Substitutions in a minibinder against a Bacteroidales aspartic protease

The target is a clan AA aspartic protease from Bacteroidales.

Target sequence: MEIKIPIEIVELEDNSFHIIVSLQIGSIEGDFIIDTGASVTVIDKLTPFTYEPLDDVSEINSGGVCGEINEVQLVNITALQIGNHTIENVHAAVIDLQYVNSLYDKHLQRRIAGLLGSDFLVRHEAVIDYGNKALTLKVSA

Starting binder sequence: SPETERRRFRVIYFALFTAFRSLLGHGNDEVFDALEAFREAIDSPDFSPEEARERYKELEEALKRLQ

Here is the predicted structure of the unmutated complex.
């Protein structure tokens, strides 16, 4: 089944455009940048989202090797709500976006809660419709 | 293993580059230099997790100075 979610197109300095979509994890709603150039979906470490740790990196890369890296936590988001639809088992890296958010706040008075990367966009066969300001995703019924 | 740590650092690099990409041209050569140094340490044929971690800390300090 397909769902359409409104997106917001914002302009940063130097004629740079970002695409923002709102979504919810648990009881917390947050703005995510849609980034087709990112391989990995990211959630902000300082946003208190609920998630489960992944045992290793293999679930992101299928067949990766487990190791300990204190700077990045790899997680599973059991349920992510977008466009009033629940998507299950979204993988992400938890990264401190405090410094990026300082710049977003200074320039746009905005805060981002994460980035939707190509891992998510490919999984859901995403279509970014700039003309209608919508994101179309294929999801399960 | 060192290769597992390389992969994790590469995830960090792409996530940070992605998050900061729209702002890289905002006149902050220090952050650009630190990102490149981090990438070079990650992609080095003589990869050292300790060196990559040190380049990551330098990147964090550069990001802090944007404030």

All structures and binding effects described here are inferred by computation, and none has been observed in an experiment.

The first candidate combines A15I and A19F in the binder's first helix with Q67S at its tail. The starting design has no reliable placement on the target, so the old residues have no known partners. The candidate ranks about level with the start and is not kept. I15 lies against target V42 and I95, F19 meets V100, and S67 grazes S102, but these contacts bring no clear gain.

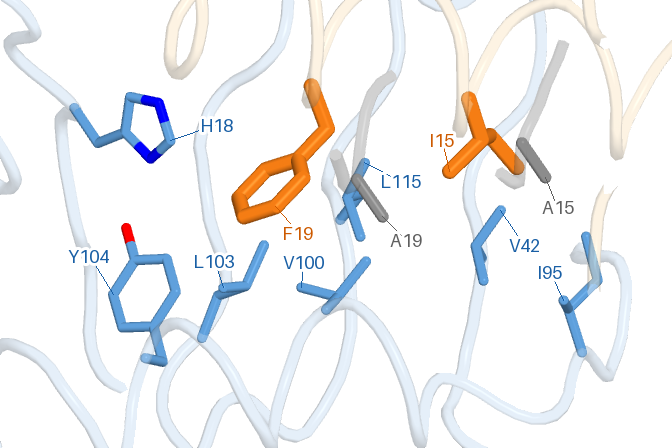
A19F and A15I near target V42, I95 and V100, with old side chains gray, new ones orange and target residues blue. The close-ups each come from a single predicted structure, whose polar contacts are dashed; only those that persist from model to model count as bonds in the text.

Again from the unplaced starting design, the next candidate makes V11A and A15P in the first helix and Y56N in the third. The ranking is essentially unchanged, and the start remains the best design so far. This candidate also lacks a dependable pose, so it says little about these positions.

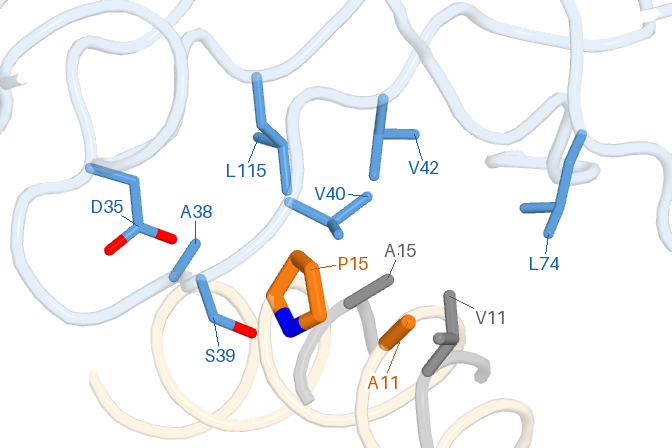
A15P and V11A with target A38, V40 and V42.

R8K and A19P both alter the first helix, where the starting residues still have no assignable contacts. This candidate ranks higher, and both substitutions carry forward. The binder now has a defined position: K8 rests on target I69 and V72, while P19 sits against D35 and makes a backbone hydrogen bond to H18. Proline usually disturbs a helix, and a local bend might suit this surface, but neither substitution is tested alone.

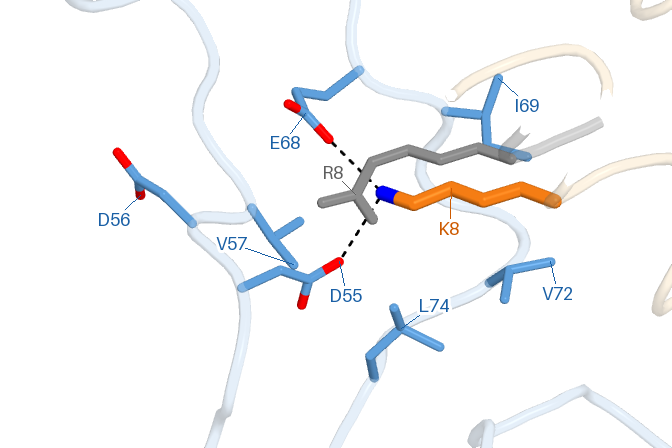
R8K with target D55, I69 and V72.

K8V replaces the binder lysine lying on target I69 and V72, and Q67H replaces the tail glutamine that hydrogen-bonds to S102. The pair ranks lower and is dropped. H67 keeps the hydrogen bond, but V8 reaches only V72, the pose shifts, and binder F20 loses target I112. Valine may be too short to stand in for lysine's long hydrocarbon stem.

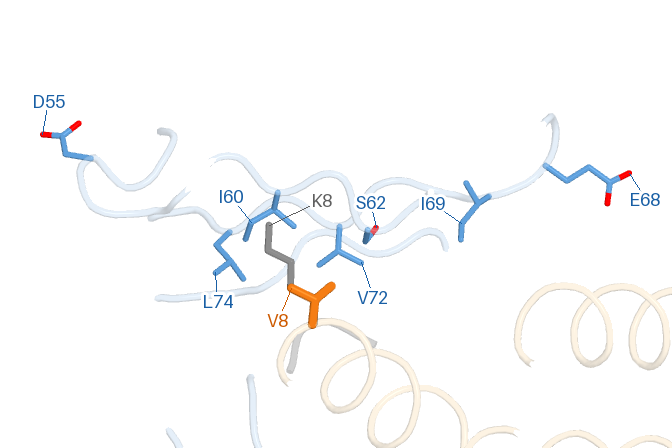
K8V with target I69, V72 and L74.

Next come I12Y and F14W. In the first helix, I12 contacts target E71 and V72, while F14 only brushes D35 and A38. The result is a lower rank, so neither stays. Y12 spreads across I69, V72 and I95, and W14 meets G37 and A38, but the binder moves and its L16 leaves target I95 and L97. The larger rings probably fit only by displacing the helix.

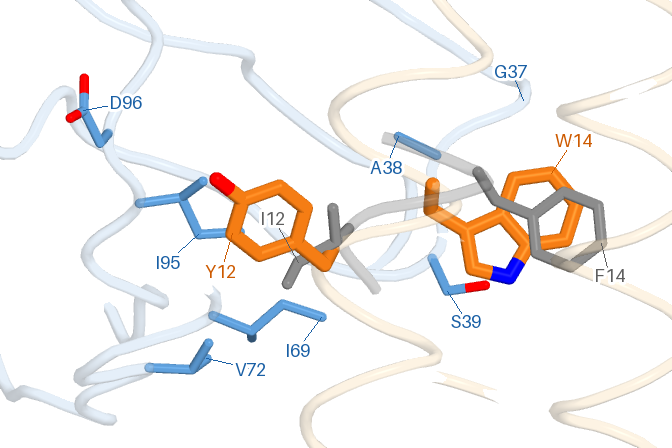
I12Y and F14W with target G37, A38, I69, V72 and I95.

F20E changes a first-helix residue nestled among target H18, I33, V100, Y104 and I112. It ranks far lower and is discarded. No trustworthy pose remains. The likely cause is that glutamate brings a charge into a largely nonpolar pocket, where it would shed water with little compensation.

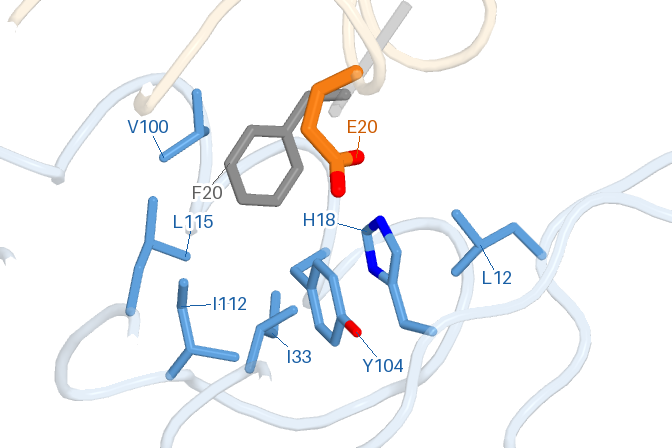
F20E overlaid on the earlier design's pose, with target H18, I33, V100, Y104 and I112.

A15W acts on a binder alanine in light contact with target D35, A38, V42 and L115. This candidate falls far below the best design so far and is set aside. It too has no reliable placement. Alanine's slight contacts could suggest room to grow, but the helix probably passes too close to the target here to admit tryptophan.

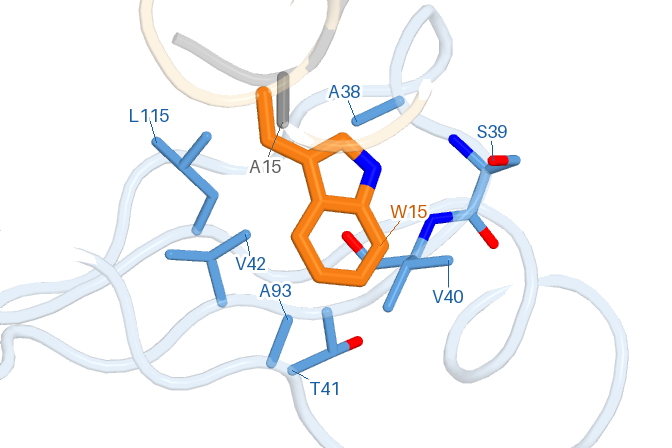
A15W overlaid on the earlier design's pose, with target A38, V42 and L115.

Another candidate pairs A15M, at that same alanine, with F9Y, at a first-helix ring resting on target I69. It ranks lower and is not adopted. M15 does contact A38 and V42, but Y9 has no steady partner, and binder Y56 loses target E71. Crowding at position 15 would agree with the tryptophan result, although the lost contact at position 9 could matter as much.

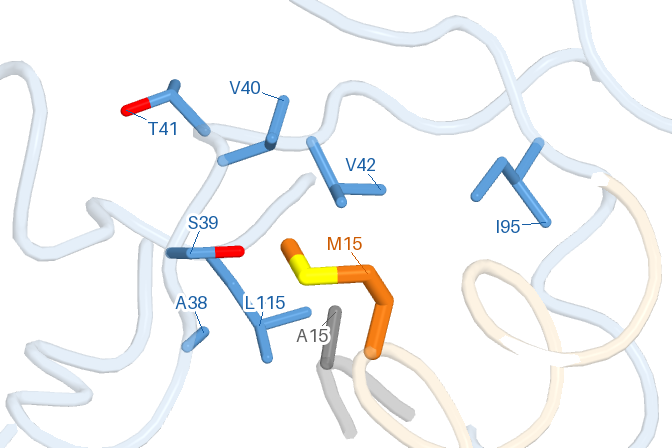
A15M with target A38, V42 and L115.

F14D and S22T change the first helix where F14 skims target D35 and A38 and S22 hydrogen-bonds to S16. The ranking hardly moves, and the best design so far stands. D14 bonds to S39 and T22 to H18. In a shifted pose, binder F20 gains target Y99 and L103 while L16 loses I95 and L97, so gains and losses may cancel.

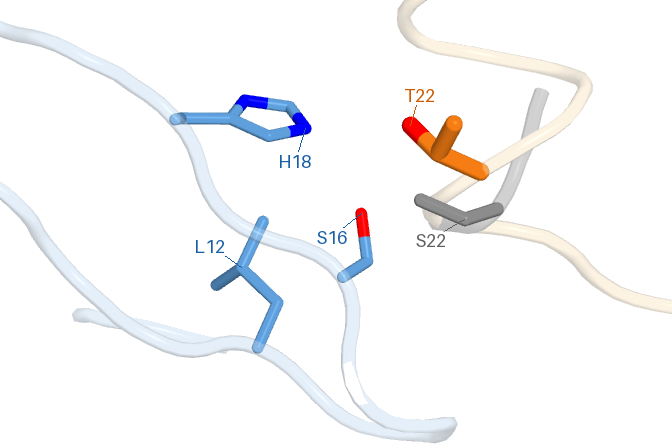
S22T with target L12, S16 and H18.

V11I enlarges the binder residue on target V40, and F20L shrinks the one in the pocket around H18, I33, V100, Y104 and I112. Together they rank higher, and both are kept. I11 stays on V40, while L20 only grazes V100 and L103. Elsewhere, K8 gains target L74, T18 gains D35 and P19 gains V100, though L16 loses I95 and L97, and P19 its bond to H18. The helix may seat better overall, with position 20 needing nonpolar character more than a ring.

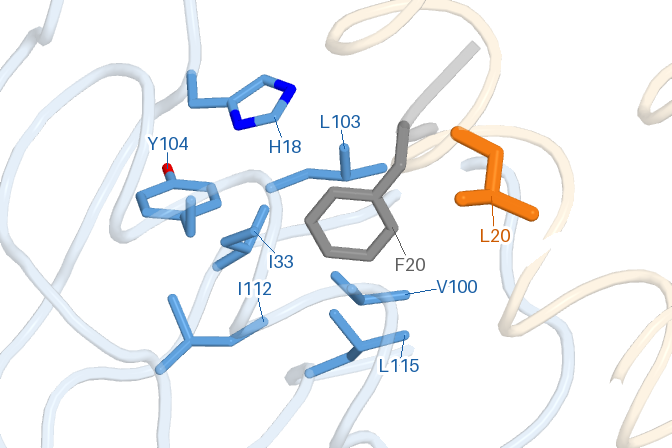
F20L with target H18, I33, V100, L103 and Y104.

The following candidate makes I11R and P19V, at binder residues touching target V40 and V100 respectively. It ranks lower and goes no further. R11 still meets V40 and V19 moves to L115, but in the altered pose K8 loses target V72, and both I12 and Y56 lose E71. Binder E60 also nears the like-charged target D96. Either the added charge or the removal of proline could be responsible.

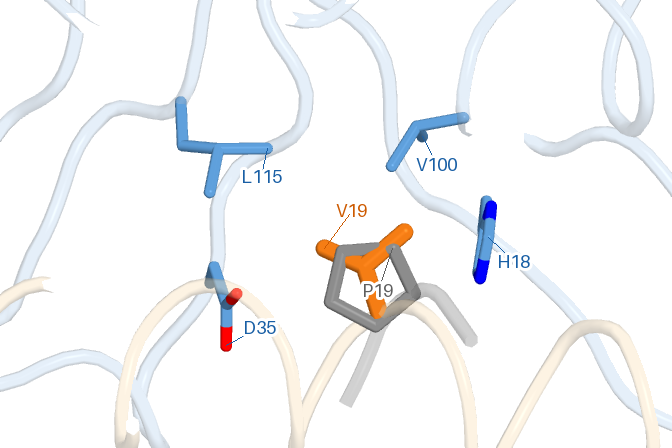
P19V with target H18, D35, V100 and L115.

P19S replaces the proline on target V100, and L23I replaces a first-helix leucine touching target L12, L103 and Y104. A lower rank follows, and both are left behind. S19 retains V100, while I23 trades target L12 for H107. Isoleucine branches nearer the backbone and may fit less well, though this is also another lower-ranked candidate that gives up P19.

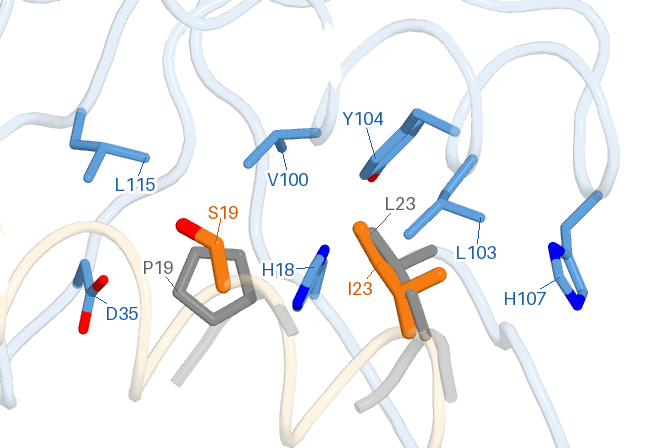
L23I and P19S with target V100, L103, Y104 and H107.

I12L is a single substitution at the binder residue against target E71, V72 and I95. It ranks higher and joins the best design so far. Leucine touches the same residues, so the contacts do not explain the gain. Its different branching may fit more comfortably, and it generally favors a helix more than isoleucine does.

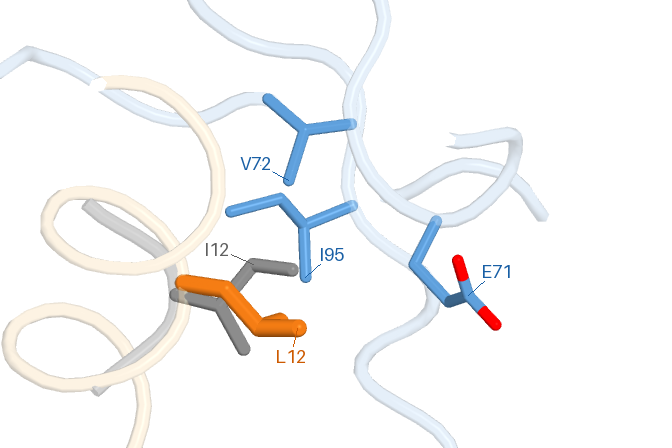
I12L with target E71, V72 and I95.

I11M, L12R and L20F arrive together in the first helix. I11 sits on target V40, L12 on E71, V72 and I95, and L20 lightly on V100 and L103. The combination ranks far lower and is abandoned. M11 adds L74 and F20 refills its pocket, but R12 leaves E71 and I95 and bonds to the backbone of N70. Binder K8, L23 and Y56 each lose a partner. Phenylalanine was tolerated at position 20 earlier, so arginine on a nonpolar patch is a plausible, unproven cause.

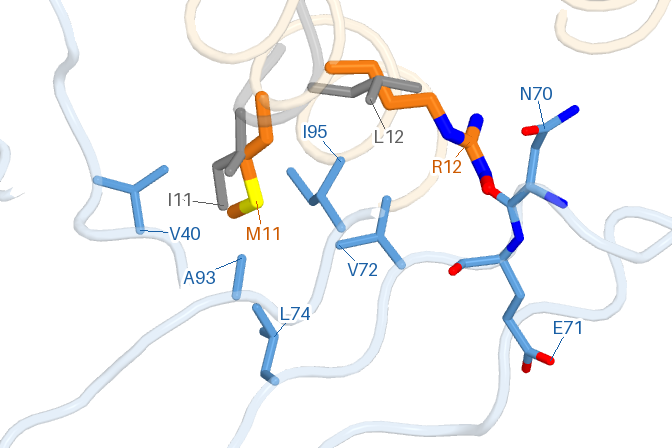
I11M and L12R with target V40, N70, V72, L74 and I95.

L16Y and T18W alter the middle of the first helix, where L16 just reaches target V100 and T18 lies against D35. This candidate ranks much lower, and neither substitution is retained. Y16 makes extensive contacts, including backbone hydrogen bonds, along the target from I95 to V100, while W18 only skims G37. Meanwhile K8 loses target L74, P19 loses V100, and S22 loses its bond to H18. The added bulk seems to disturb more than it contributes.

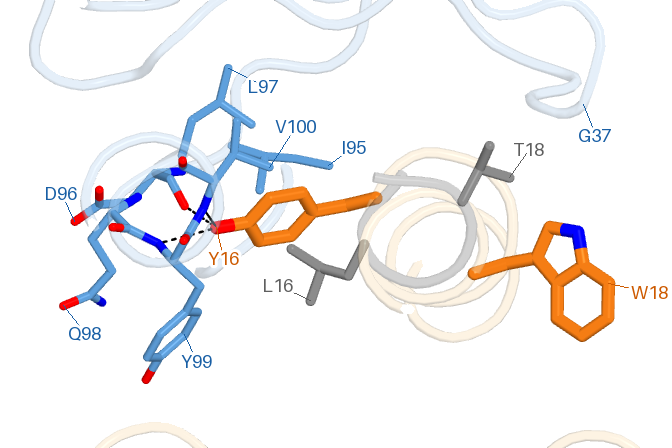
L16Y and T18W with target G37, I95, L97, Y99 and V100.

F17A removes a first-helix ring with no steady target contact, and K64D changes a third-helix lysine lying against target Y99. The pair ranks higher and carries forward. A17 remains free of steady contacts, whereas D64 stays against Y99 and adds a hydrogen bond to it. That bond is the visible gain, but the helix-friendly alanine may also help.

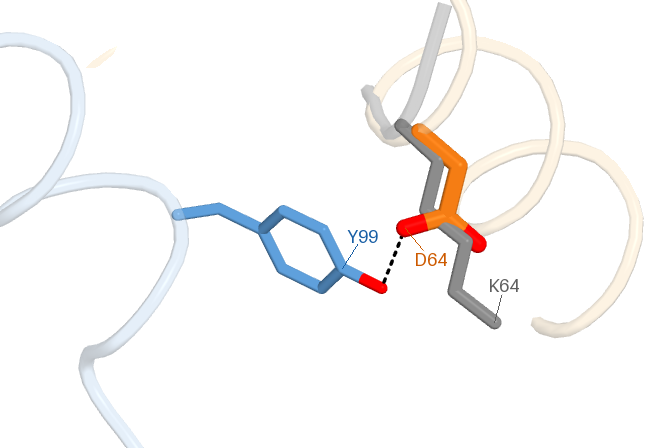
K64D with target Y99.

In the binder's third helix, Y56F changes the residue against target E71, and L63Q changes one against Y99. These rank lower, leaving the best design so far in place. Both new side chains keep their partners, so the contacts offer no explanation. Tyrosine's hydroxyl may suit the neighboring acid, or leucine may cover the Y99 ring better than polar glutamine.

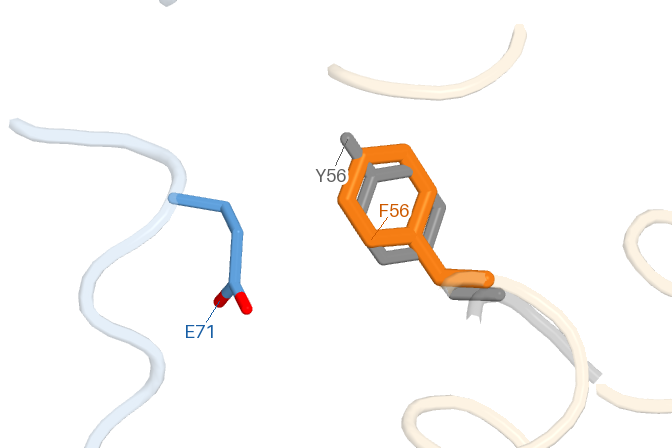
Y56F with target E71.

E5T and T18G in the first helix are combined with E50V in the third. E5 brushes target G67, E68 and I69, T18 rests on D35, and E50 has no steady partner. The candidate ranks higher, and all three are kept. T5 hydrogen-bonds to the backbone of G67, G18 has no steady contact, and V50 grazes V65 and C66. Removing a negative charge near target E68 may help, though no substitution can be credited separately.

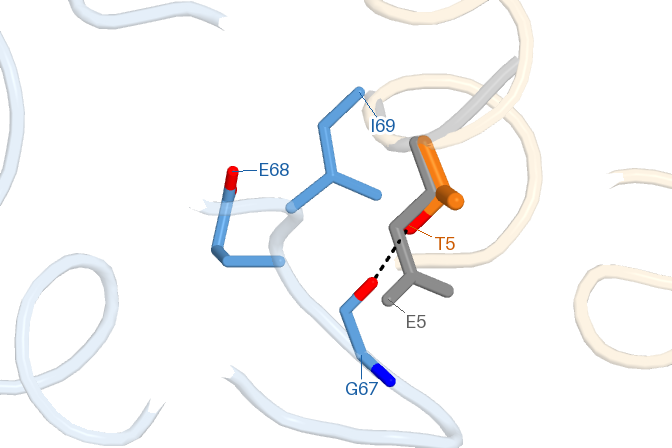
E5T with target G67, E68 and I69.

This is the best design overall, ranking far higher than the start, with a confidently predicted interface. It carries E5T, R8K, V11I, I12L, F17A, T18G, A19P, F20L, E50V and K64D.

Final binder sequence: SPETTRRKFRILYFALAGPLRSLLGHGNDEVFDALEAFREAIDSPDFSPVEARERYKELEEALDRLQ

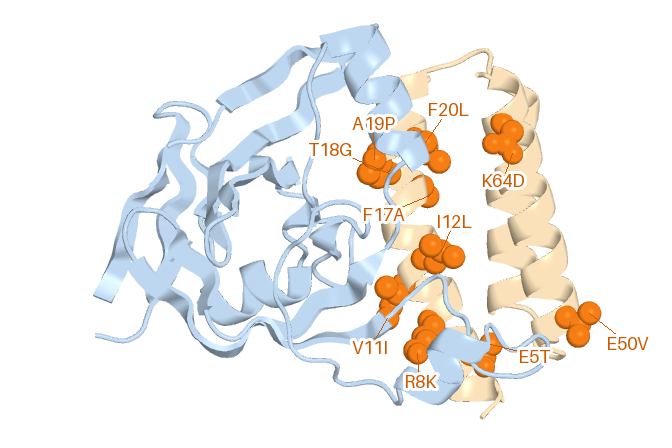
The final complex, with the target pale blue, the binder pale orange and side chains that differ from the start as orange spheres.

The predictions favor a first helix that presents medium-sized nonpolar side chains to the target. Binder F9 meets target I69, I11 meets V40, and L12 covers E71, V72 and I95, where leucine is preferred to isoleucine. Farther along, P19 sits on V100 and L115, while L20, L23 and L24 share the surface formed by target Y99, V100, L103 and Y104. The long lysine at position 8 serves twice, lying across I69, V72 and L74 and forming a salt bridge with target D55.

Polar groups complete the modelled interface. Small hydroxyl residues suit binder positions 5 and 22, which hydrogen-bond to the target's G67 backbone and to H18. From the third helix, a positive R53 and aromatic Y56 engage target E71, while E60, nonpolar L63 and hydrogen-bonding D64 surround Y99.

The predictions argue most clearly against a negative charge at binder position 20 and a bulky residue at 15. With less certainty, because the substitutions came in groups, they disfavor arginine at 11 or 12, large rings at 12, 16 or 18, shortening K8 and replacing P19. Against this target, side chains that preserve the seating of the whole helix tend to rank higher than those that gain local contacts at its expense.